# Interface mutations in a nanobody designed against a barstar-domain protein

## The starting design and its target

The starting design was a 118-residue nanobody (VHH) that could not be placed on its target with any confidence, so it had no dependable contacts. The target was a barstar (barnase inhibitor) domain-containing protein from Atopobiaceae, and the sequence used may represent a single domain of it.

Target sequence: MATVKIREASDASEQEIFQQIAKKLKFPDYFGNNFAALEDCLGDMTESTRVDIVRYRDDPDPKRRAFFGTLCAVVARVALENPNVHLTMYEK

Starting nanobody sequence: QWQLVESGGGLVQAGGSLRLSCTASGFDFRNSIFGWYRQTAGNEREWVAFILLGDLPLYADSVKGRFTISRDNAKNTVYLQMNSLKPEDTAVYYCATKSSGPGSVPSWGQGTPVTVSS

Computed backbone of the complex, before any changes:
Amino acid sequence: MATVKIREASDASEQEIFQQIAKKLKFPDYFGNNFAALEDCLGDMTESTRVDIVRYRDDPDPKRRAFFGTLCAVVARVALENPNVHLTMYEK
Amino acid sequence: QWQLVESGGGLVQAGGSLRLSCTASGFDFRNSIFGWYRQTAGNEREWVAFILLGDLPLYADSVKGRFTISRDNAKNTVYLQMNSLKPEDTAVYYCATKSSGPGSVPSWGQGTPVTVSS
Repeated sequence: MATVKIREASDASEQEIFQQIAKKLKFPDYFGNNFAALEDCLGDMTESTRVDIVRYRDDPDPKRRAFFGTLCAVVARVALENPNVHLTMYEK
Repeated sequence: QWQLVESGGGLVQAGGSLRLSCTASGFDFRNSIFGWYRQTAGNEREWVAFILLGDLPLYADSVKGRFTISRDNAKNTVYLQMNSLKPEDTAVYYCATKSSGPGSVPSWGQGTPVTVSS
């Protein structure tokens, strides 16, 4: 089981978040650090894979809220189409 | 075992509204993501909307502002309110779900047809 946990409250940039996911899930070195590349790589996962996303409803930064919303959408879309991918979302 | 039953499809004039329902049987309703997809003949299924844990709705760009997804945990039911319908919304609409737990598999309903006439 491969697992990655991503927290909205962390100080990580968008690029750092993509890299955390790529490193934990062992994406190819040519991974493009964007949502389209993320969807493609997750869609290709053959190992059981869990993505845990921790959101905070009180985060004041609307750009960060939007980023995590899109991240959840991409992972949820893949999870409904690839039986190896699972999304767990927590909200404070 | 999950069981999904869609209802609410039918024939409607352009500009009209329909509400689709998806009733789920299963103990993990509150811990599952739910989605609506649609499919026209000869094409792949197209994502329409998700509702995630905590009632977080997500929409495809083609339906934003016109469609609203919601859930009623007491009734184990997910709804898709479709307003300002266009002929290009004509499709068979499918409800889908997947539990967040390890070993879960996606489940799909049988589909409910929607026809939007001009």

All structures and binding outcomes here were computed, and none was checked by experiment. Residues were numbered sequentially along each chain, without an antibody numbering scheme. Each mutant was made from, and compared with, the best design up to that point, termed the baseline.

## The nanobody's binding loops

Pro106→Glu, in CDR3, was predicted to bind worse than the starting design and was not kept. Neither version had a reliable placement, so contacts could not explain the loss. The mutation replaced a rigid, nonpolar ring with a flexible, negatively charged side chain, and either the added freedom or the charge may have been unfavorable.

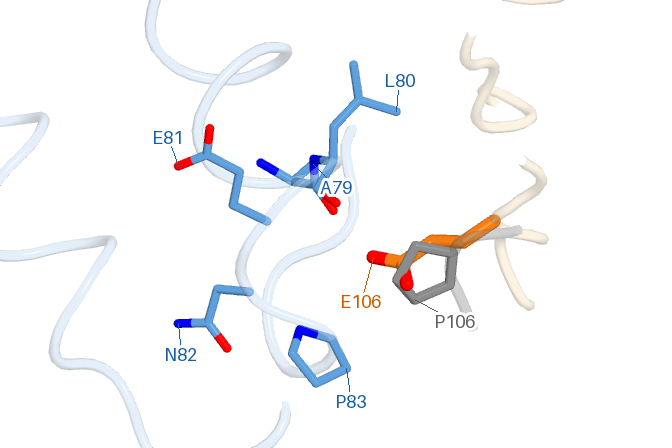
Binder mutation Pro106→Glu, with the old side chain in gray, the new one in orange and target residues Ala79 to Pro83 in blue. The close-ups each come from a single predicted structure, whose polar contacts are dashed; the text counts only contacts that most of the models share.

Gly103→Phe, also in CDR3, was predicted to be tolerated, with no gain over the baseline, and was set aside. It put a large aromatic ring where there had been no side chain, yet the nanobody's position on the target remained unresolved.

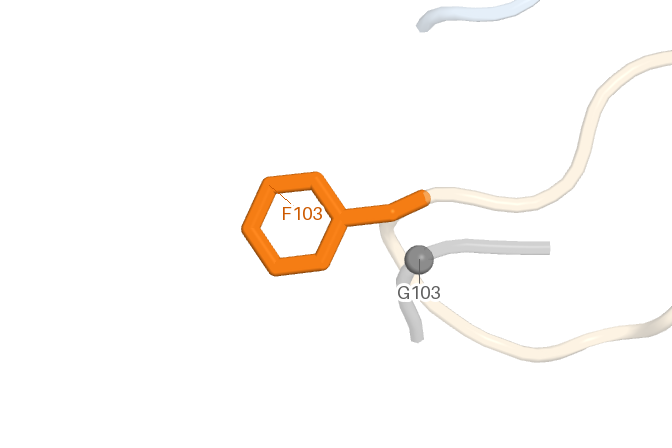
Binder mutation Gly103→Phe, with no target residue near enough to be drawn.

The CDR2 mutant Leu52→Ile was expected to bind about as well as the baseline and did not replace it. Isoleucine preserved the size and hydrophobicity of leucine while moving the branch point closer to the backbone. This conservative exchange left the binding mode as uncertain as before.

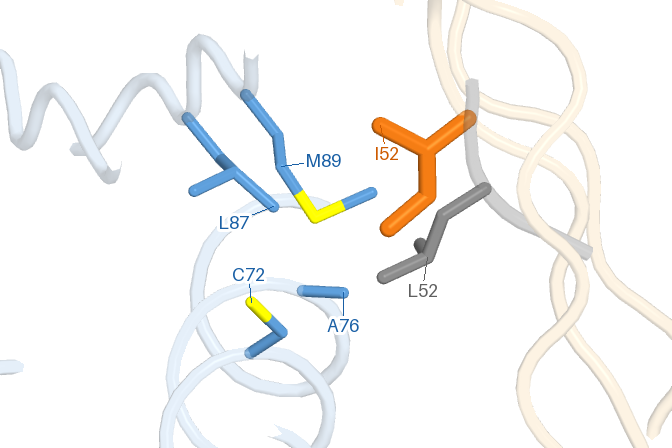
Binder mutation Leu52→Ile, shown with target Cys72, Ala76, Leu87 and Met89.

With Leu56→Val, further along CDR2, predicted binding was essentially unchanged, and leucine was retained. The side chain became one carbon shorter but stayed aliphatic. No trustworthy contacts could be assigned to either residue.

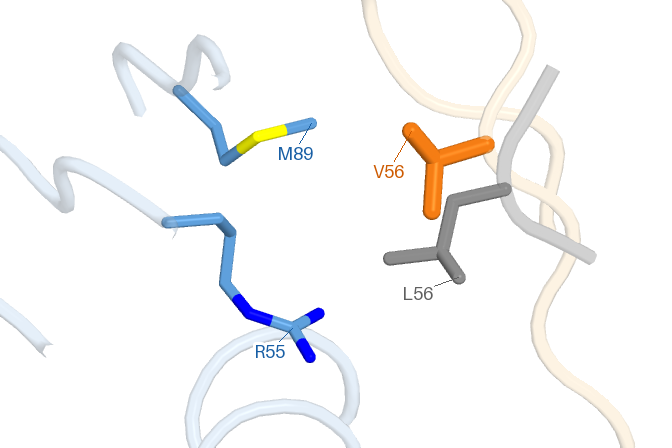
Binder mutation Leu56→Val, shown with target Arg55 and Met89.

Pro102→Ile, in CDR3, was expected to give neither a stronger nor a weaker binder and was not adopted. Removing the proline ring freed the backbone and restored an amide hydrogen, but the complex still lacked a well-defined arrangement.

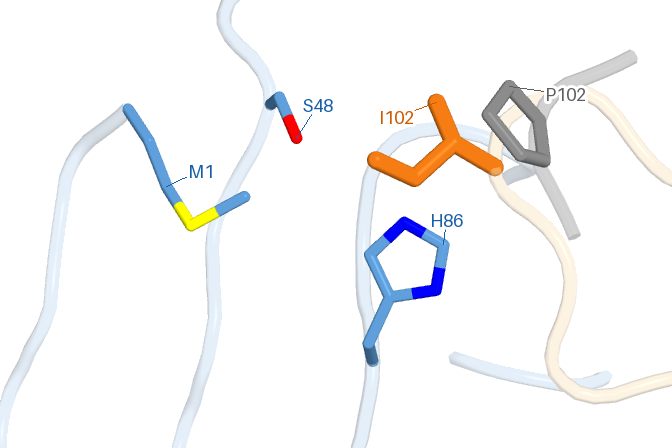
Binder mutation Pro102→Ile, with the old binder laid onto the new pose and target Met1, Ser48 and His86 drawn.

In CDR1, Gly35→Ile was predicted to be damaging, so the glycine stayed. Both models were too uncertain to offer an explanation from contacts. One possibility was that a bulky, branched side chain crowded its neighbors at a position where glycine had taken up almost no room.

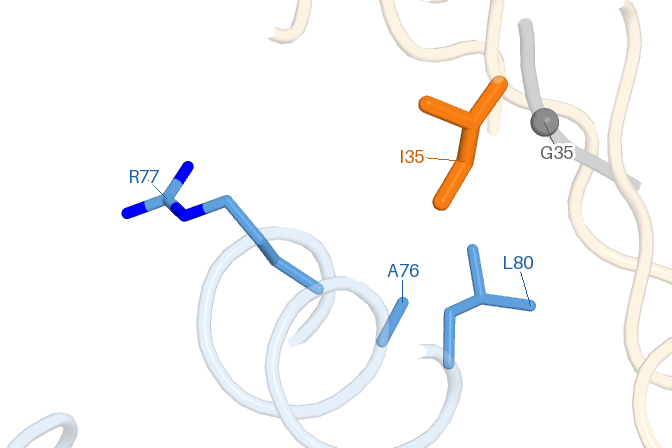
Binder mutation Gly35→Ile, shown with target Ala76, Arg77 and Leu80.

Leu53→Ala, in CDR2, was predicted to be tolerated without benefit and was not carried forward. It cut a hydrophobic side chain back to a methyl group. Because neither version docked convincingly, the result said little about what this leucine might contribute to a formed interface.

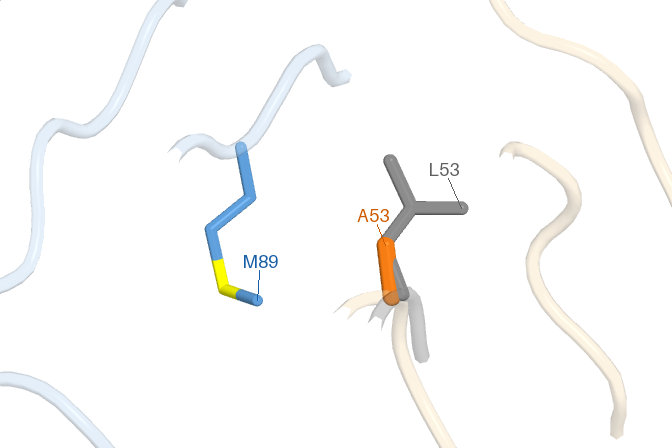
Binder mutation Leu53→Ala, shown with target Met89.

The Ala96→Tyr mutant, altered at the base of CDR3, was expected to be a weaker binder and was discarded. There were no dependable contacts to account for this. A phenol ring needs far more space than a methyl group, which made crowding a plausible cause.

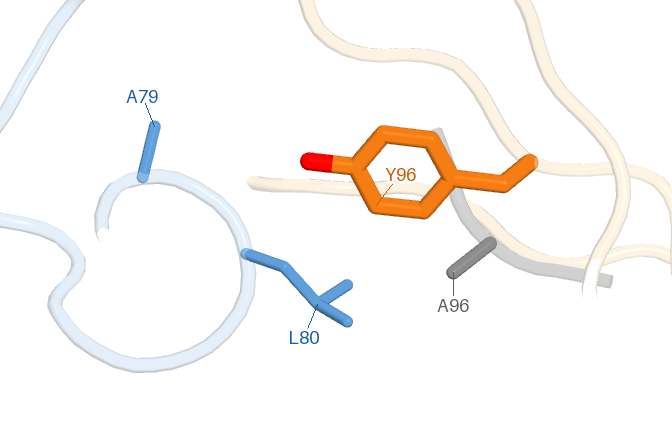
Binder mutation Ala96→Tyr, shown with target Ala79 and Leu80.

At the same position, Ala96→Gly was predicted to bind much like the baseline, which kept its alanine. The placement again remained uncertain. Taken with the tyrosine mutant, this suggested that position 96 could lose volume more easily than it could gain it.

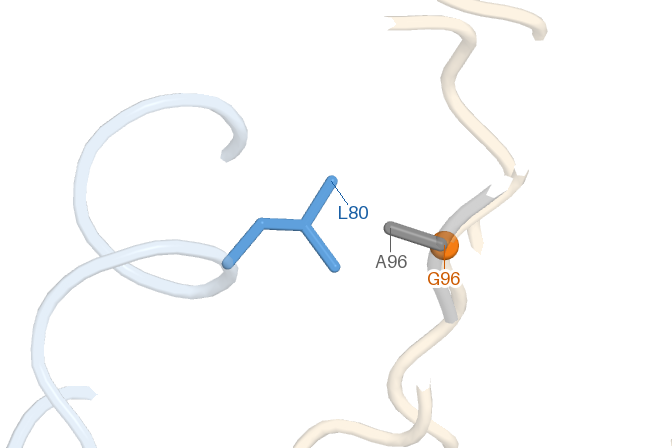
Binder mutation Ala96→Gly, shown with target Leu80.

The double mutant Leu58→Glu/Pro106→Phe, spanning CDR2 and CDR3, was predicted to bind worse, and neither mutation was retained. It exchanged a hydrophobic side chain for an acid at one site and proline for a large aromatic residue at the other. No reliable geometry was available to interpret the loss. Replacing Pro106 had already been unfavorable with glutamate, but here either mutation could have been responsible.

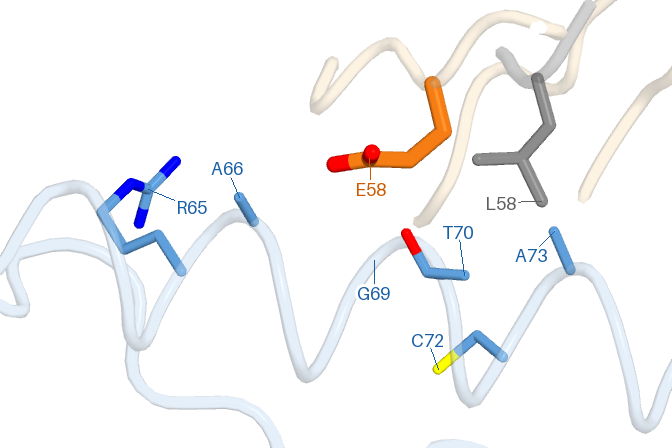
Binder mutation Leu58→Glu, shown with target residues including Arg65, Gly69, Cys72 and Ala73.

Gly103→Ala, in CDR3, made no appreciable difference to predicted binding and was not kept. The nanobody still had no settled orientation. Since both a methyl group and a phenyl ring had been tolerated, side-chain size at position 103 appeared to matter little in this background.

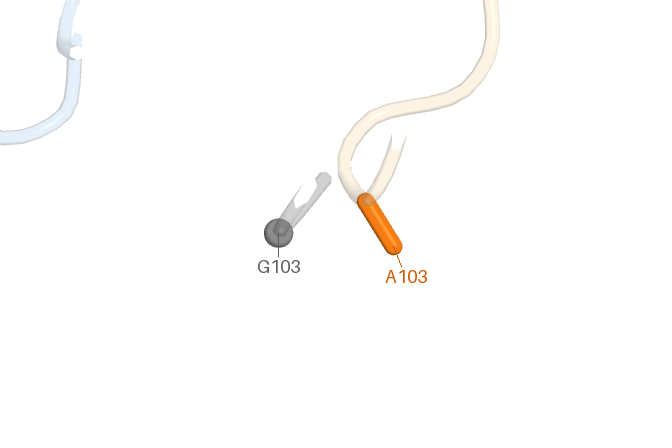
Binder mutation Gly103→Ala, with no target residue close enough to appear.

Phe50→Leu/Lys98→Ala, in CDR2 and CDR3 respectively, was expected to bind about as well as the baseline. Unlike the starting design, this mutant had a placement from which contacts could be read. Binder Leu50 rested against Ala73 and Ala76 on a target helix, while binder Ala98 only grazed target Ala79 and Leu80. These nonpolar contacts, made by shortened side chains, may have been too modest to give an advantage. The starting design remained the baseline.

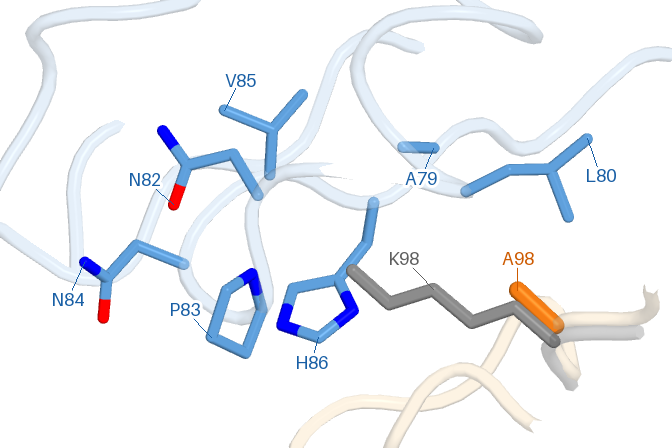
Binder mutation Lys98→Ala, shown with target Ala79, Leu80 and Asn82 to His86.

## Positions facing the target's helix and neighboring strand

Ile33→Trp, in CDR1, was predicted to bind better and became the new baseline. Whereas the isoleucine version had no dependable placement, binder Trp33 lay against Ala76 and Leu80 of the target helix and Leu87 of the neighboring strand. It also formed a hydrogen bond to the backbone of target Leu87.

Tryptophan combines a broad nonpolar face with a ring NH that can donate a hydrogen bond, whereas the isoleucine side chain is smaller and has no polar group. That combination probably suited a site where hydrophobic side chains lay beside accessible strand backbone. As the only mutation in this mutant, it could be credited with the gain.

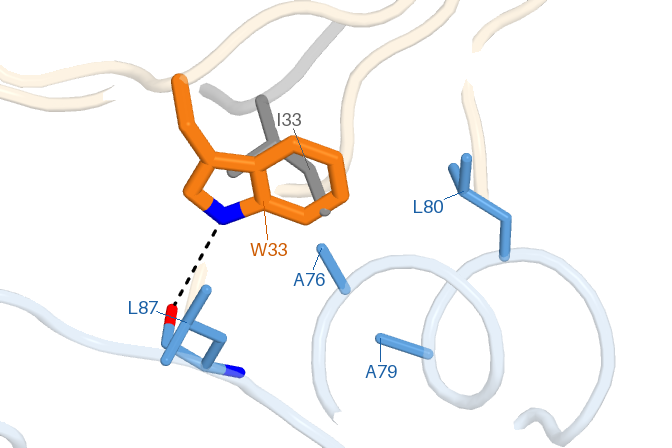
Binder mutation Ile33→Trp, shown with target Ala76, Ala79, Leu80 and Leu87.

On the Trp33 baseline, Leu56→Phe/Lys98→Gln was expected to be a stronger binder, and both mutations were carried forward. In CDR2, Leu56 had made only glancing contact with target Arg55 and Gly69, whereas Phe56 packed against target Arg55 and Arg65. An aromatic ring can interact favorably with both the aliphatic stem and the charged head of arginine, which may have made it a better match for this patch.

In CDR3, Lys98 had leaned on target Ala79 and hydrogen-bonded to the backbone of Ala79, Asn82, Pro83 and Val85, around the end of the helix. Gln98 engaged the strand instead, bonding to the backbone of target Val85 and Leu87 and meeting His86 through both packing and a hydrogen bond. Its amide, able to donate and accept hydrogen bonds, seemed well suited to strand backbone. Elsewhere, binder Trp33 gained contact with target Ala79, and binder Pro102 lost contact with target Met1. The improvement could not be apportioned between the two mutations.

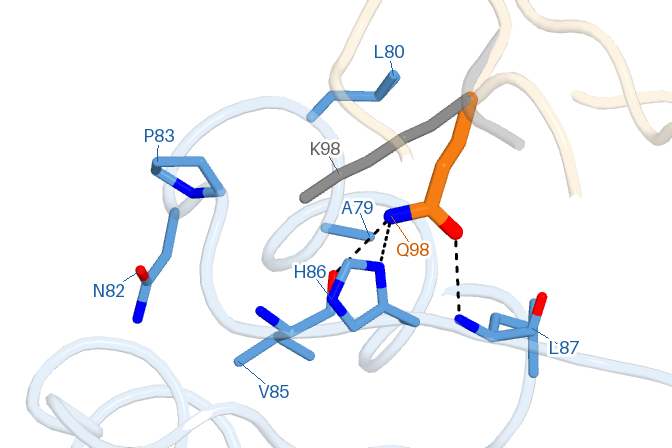
Binder mutation Lys98→Gln, shown with target residues including Ala79, Pro83, Val85, His86 and Leu87.

The CDR2 pair Phe56→Ser/Leu58→Phe was predicted to be damaging and left the baseline unchanged. Binder position 56 gave up its packing against target Arg55 and Arg65 for a serine hydrogen bond to target Glu91. At binder position 58, leucine had sat against target Gly69 and Ala73, while phenylalanine contacted Arg55, Gly69 and Met89.

The nanobody also shifted on the target. Its Trp33 lost contact with target Ala79, and its Trp47 and Phe50 both lost contact with target Arg77. Moving the aromatic ring from position 56 to 58 may therefore have drawn the binder out of its fit along the helix, although neither mutation was tested alone.

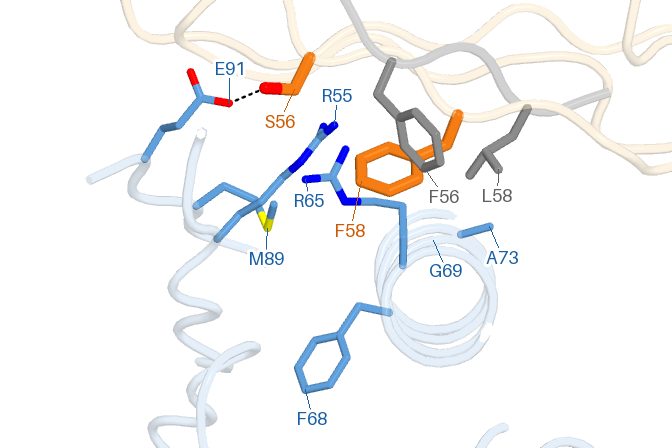
Binder mutations Phe56→Ser/Leu58→Phe, shown with target residues including Arg55, Arg65, Gly69, Ala73, Met89 and Glu91.

Gln98→Met/Pro106→Thr, both in CDR3, was predicted to bind far worse and was rejected. In the baseline, binder Gln98 had hydrogen-bonded to target His86 and the backbone of Val85 and Leu87, and binder Pro106 had rested on target Leu80 and Pro83. The mutant could no longer be positioned reliably at all.

Methionine is similar in length to glutamine but cannot reproduce the hydrogen bonds of its amide, and threonine lacks the ring that restrains a proline backbone. Either loss could have unsettled the loop. Every mutant lacking Pro106 had fared worse, which was consistent with a role for proline but did not isolate its share here.

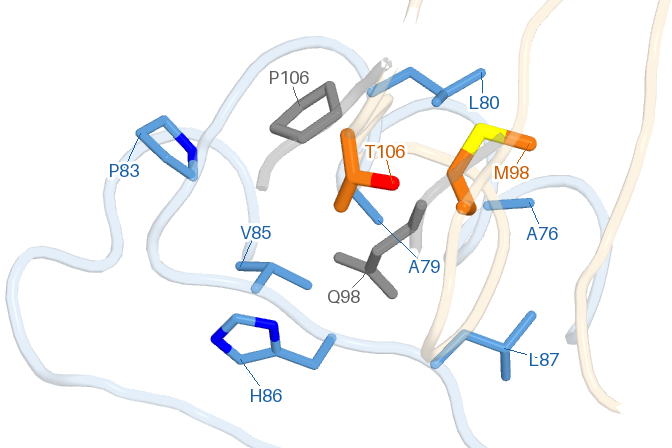
Binder mutations Gln98→Met/Pro106→Thr, with the mutant laid onto the earlier design's pose and target residues including Leu80, Pro83, Val85, His86 and Leu87 drawn.

## The interface rim and the helix face

Ser104→Gln, in CDR3, was predicted to be advantageous and was incorporated into the baseline. Binder Ser104 had hydrogen-bonded to target His86, whereas the longer glutamine merely brushed target Pro83. Binder Ser99 now formed a hydrogen bond to His86, and binder Gln98 lost its bond to the backbone of target Val85. These contacts did not clearly explain the gain. It may have arisen indirectly, through a rearrangement of CDR3 around the target histidine.

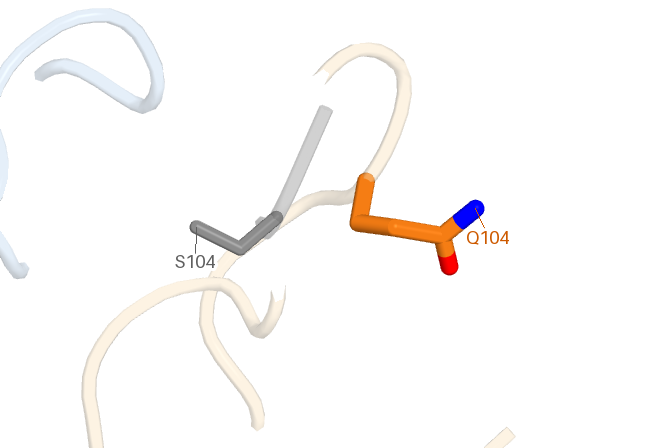
Binder mutation Ser104→Gln, with the old binder laid onto the new pose and no target residue near enough to be drawn.

The CDR2 mutant Gly54→His was expected to bind about as well as the Gln104 baseline and was not adopted. Glycine had scarcely reached target Glu91, while histidine packed against it, and binder Leu52 gained contact with target Leu87. However, binder Ser99 lost its hydrogen bond to target His86, and binder Trp108 lost its packing against target Leu80. The gains and losses may have offset each other, leaving no net benefit from the added side chain.

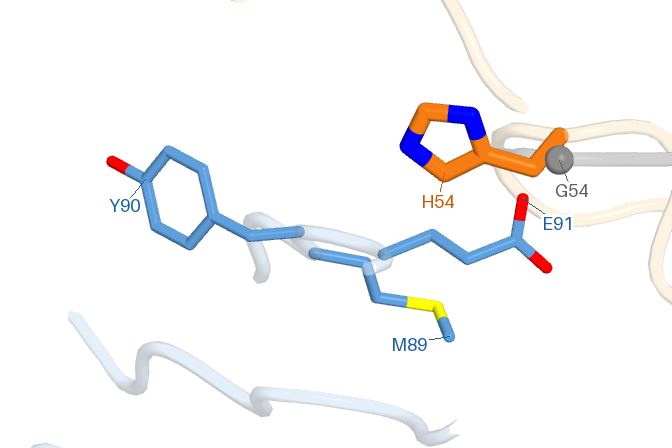
Binder mutation Gly54→His, shown with target Met89, Tyr90 and Glu91.

Phe50→Gln, also in CDR2, was expected to give a far weaker binder and was not kept. Binder Phe50 had covered Ala73, Ala76, Arg77 and Leu80 along the target helix, of which glutamine retained only Ala73. Packing was also lost between binder Trp33 and target Ala79, binder Phe56 and target Met89, and binder Leu58 and target Cys72.

New hydrogen bonds did form, from the backbone of binder Leu53 to target Arg55 and from binder Gln98 to target His86 and the Val85 backbone. They evidently did not compensate. The likely reason was that this largely nonpolar helix face needed a broad hydrophobic partner, which a polar amide could not supply.

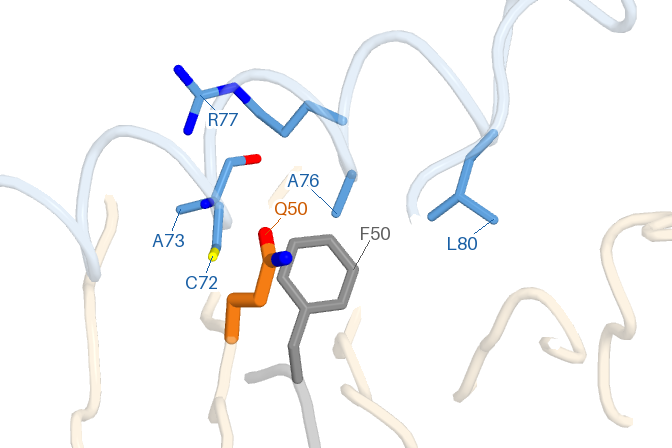
Binder mutation Phe50→Gln, shown with target Cys72, Ala73, Ala76, Arg77 and Leu80.

## The interface as a whole

The best design carried Ile33→Trp/Leu56→Phe/Lys98→Gln/Ser104→Gln. It was predicted to bind far better than the starting design, and its interface was modelled with confidence.

Final nanobody sequence: QWQLVESGGGLVQAGGSLRLSCTASGFDFRNSWFGWYRQTAGNEREWVAFILLGDFPLYADSVKGRFTISRDNAKNTVYLQMNSLKPEDTAVYYCATQSSGPGQVPSWGQGTPVTVSS

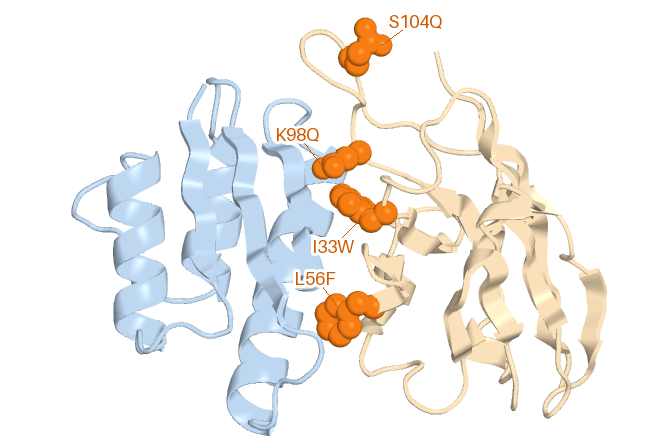
The whole final complex, with the target in pale blue, the binder in pale orange and the side chains that differ from the start as orange spheres.

The predictions favored a binder that covered the target helix with hydrophobic side chains and hydrogen-bonded to the adjacent strand. Binder Trp33 did both, contacting target Ala76, Ala79, Leu80 and Leu87 and bonding to the Leu87 backbone. Binder Phe50 and framework Trp47 covered target Ala73 and Arg77, while binder Tyr37, Phe50, Ala96, Pro106 and Trp108 gathered around target Leu80. Position 50 appeared to need a hydrophobic residue, though perhaps not strictly an aromatic one, since leucine was tolerated in an early double mutant.

In CDR2, binder Leu52, Leu53 and Leu58 together extended the nonpolar surface over target Gly69, Cys72, Ala73 and Met89. An aromatic ring was favored at binder position 56, where it finally lay against target Arg55, Gly69 and Met89. On the CDR3 side, neutral polar residues suited the strand, with binder Gln98 bonding to the target Leu87 backbone and binder Ser99 to target His86. The support for Phe56 and Gln98 came from paired mutations, while glutamine was preferred to serine at position 104 despite little direct contact.

The predictions argued against bulky side chains at binder positions 35 and 96, a polar residue at 50, replacement of Pro106, and moving the aromatic ring from 56 to 58. They consistently favored keeping the hydrophobic cover on the target helix over trading it for additional hydrogen bonds.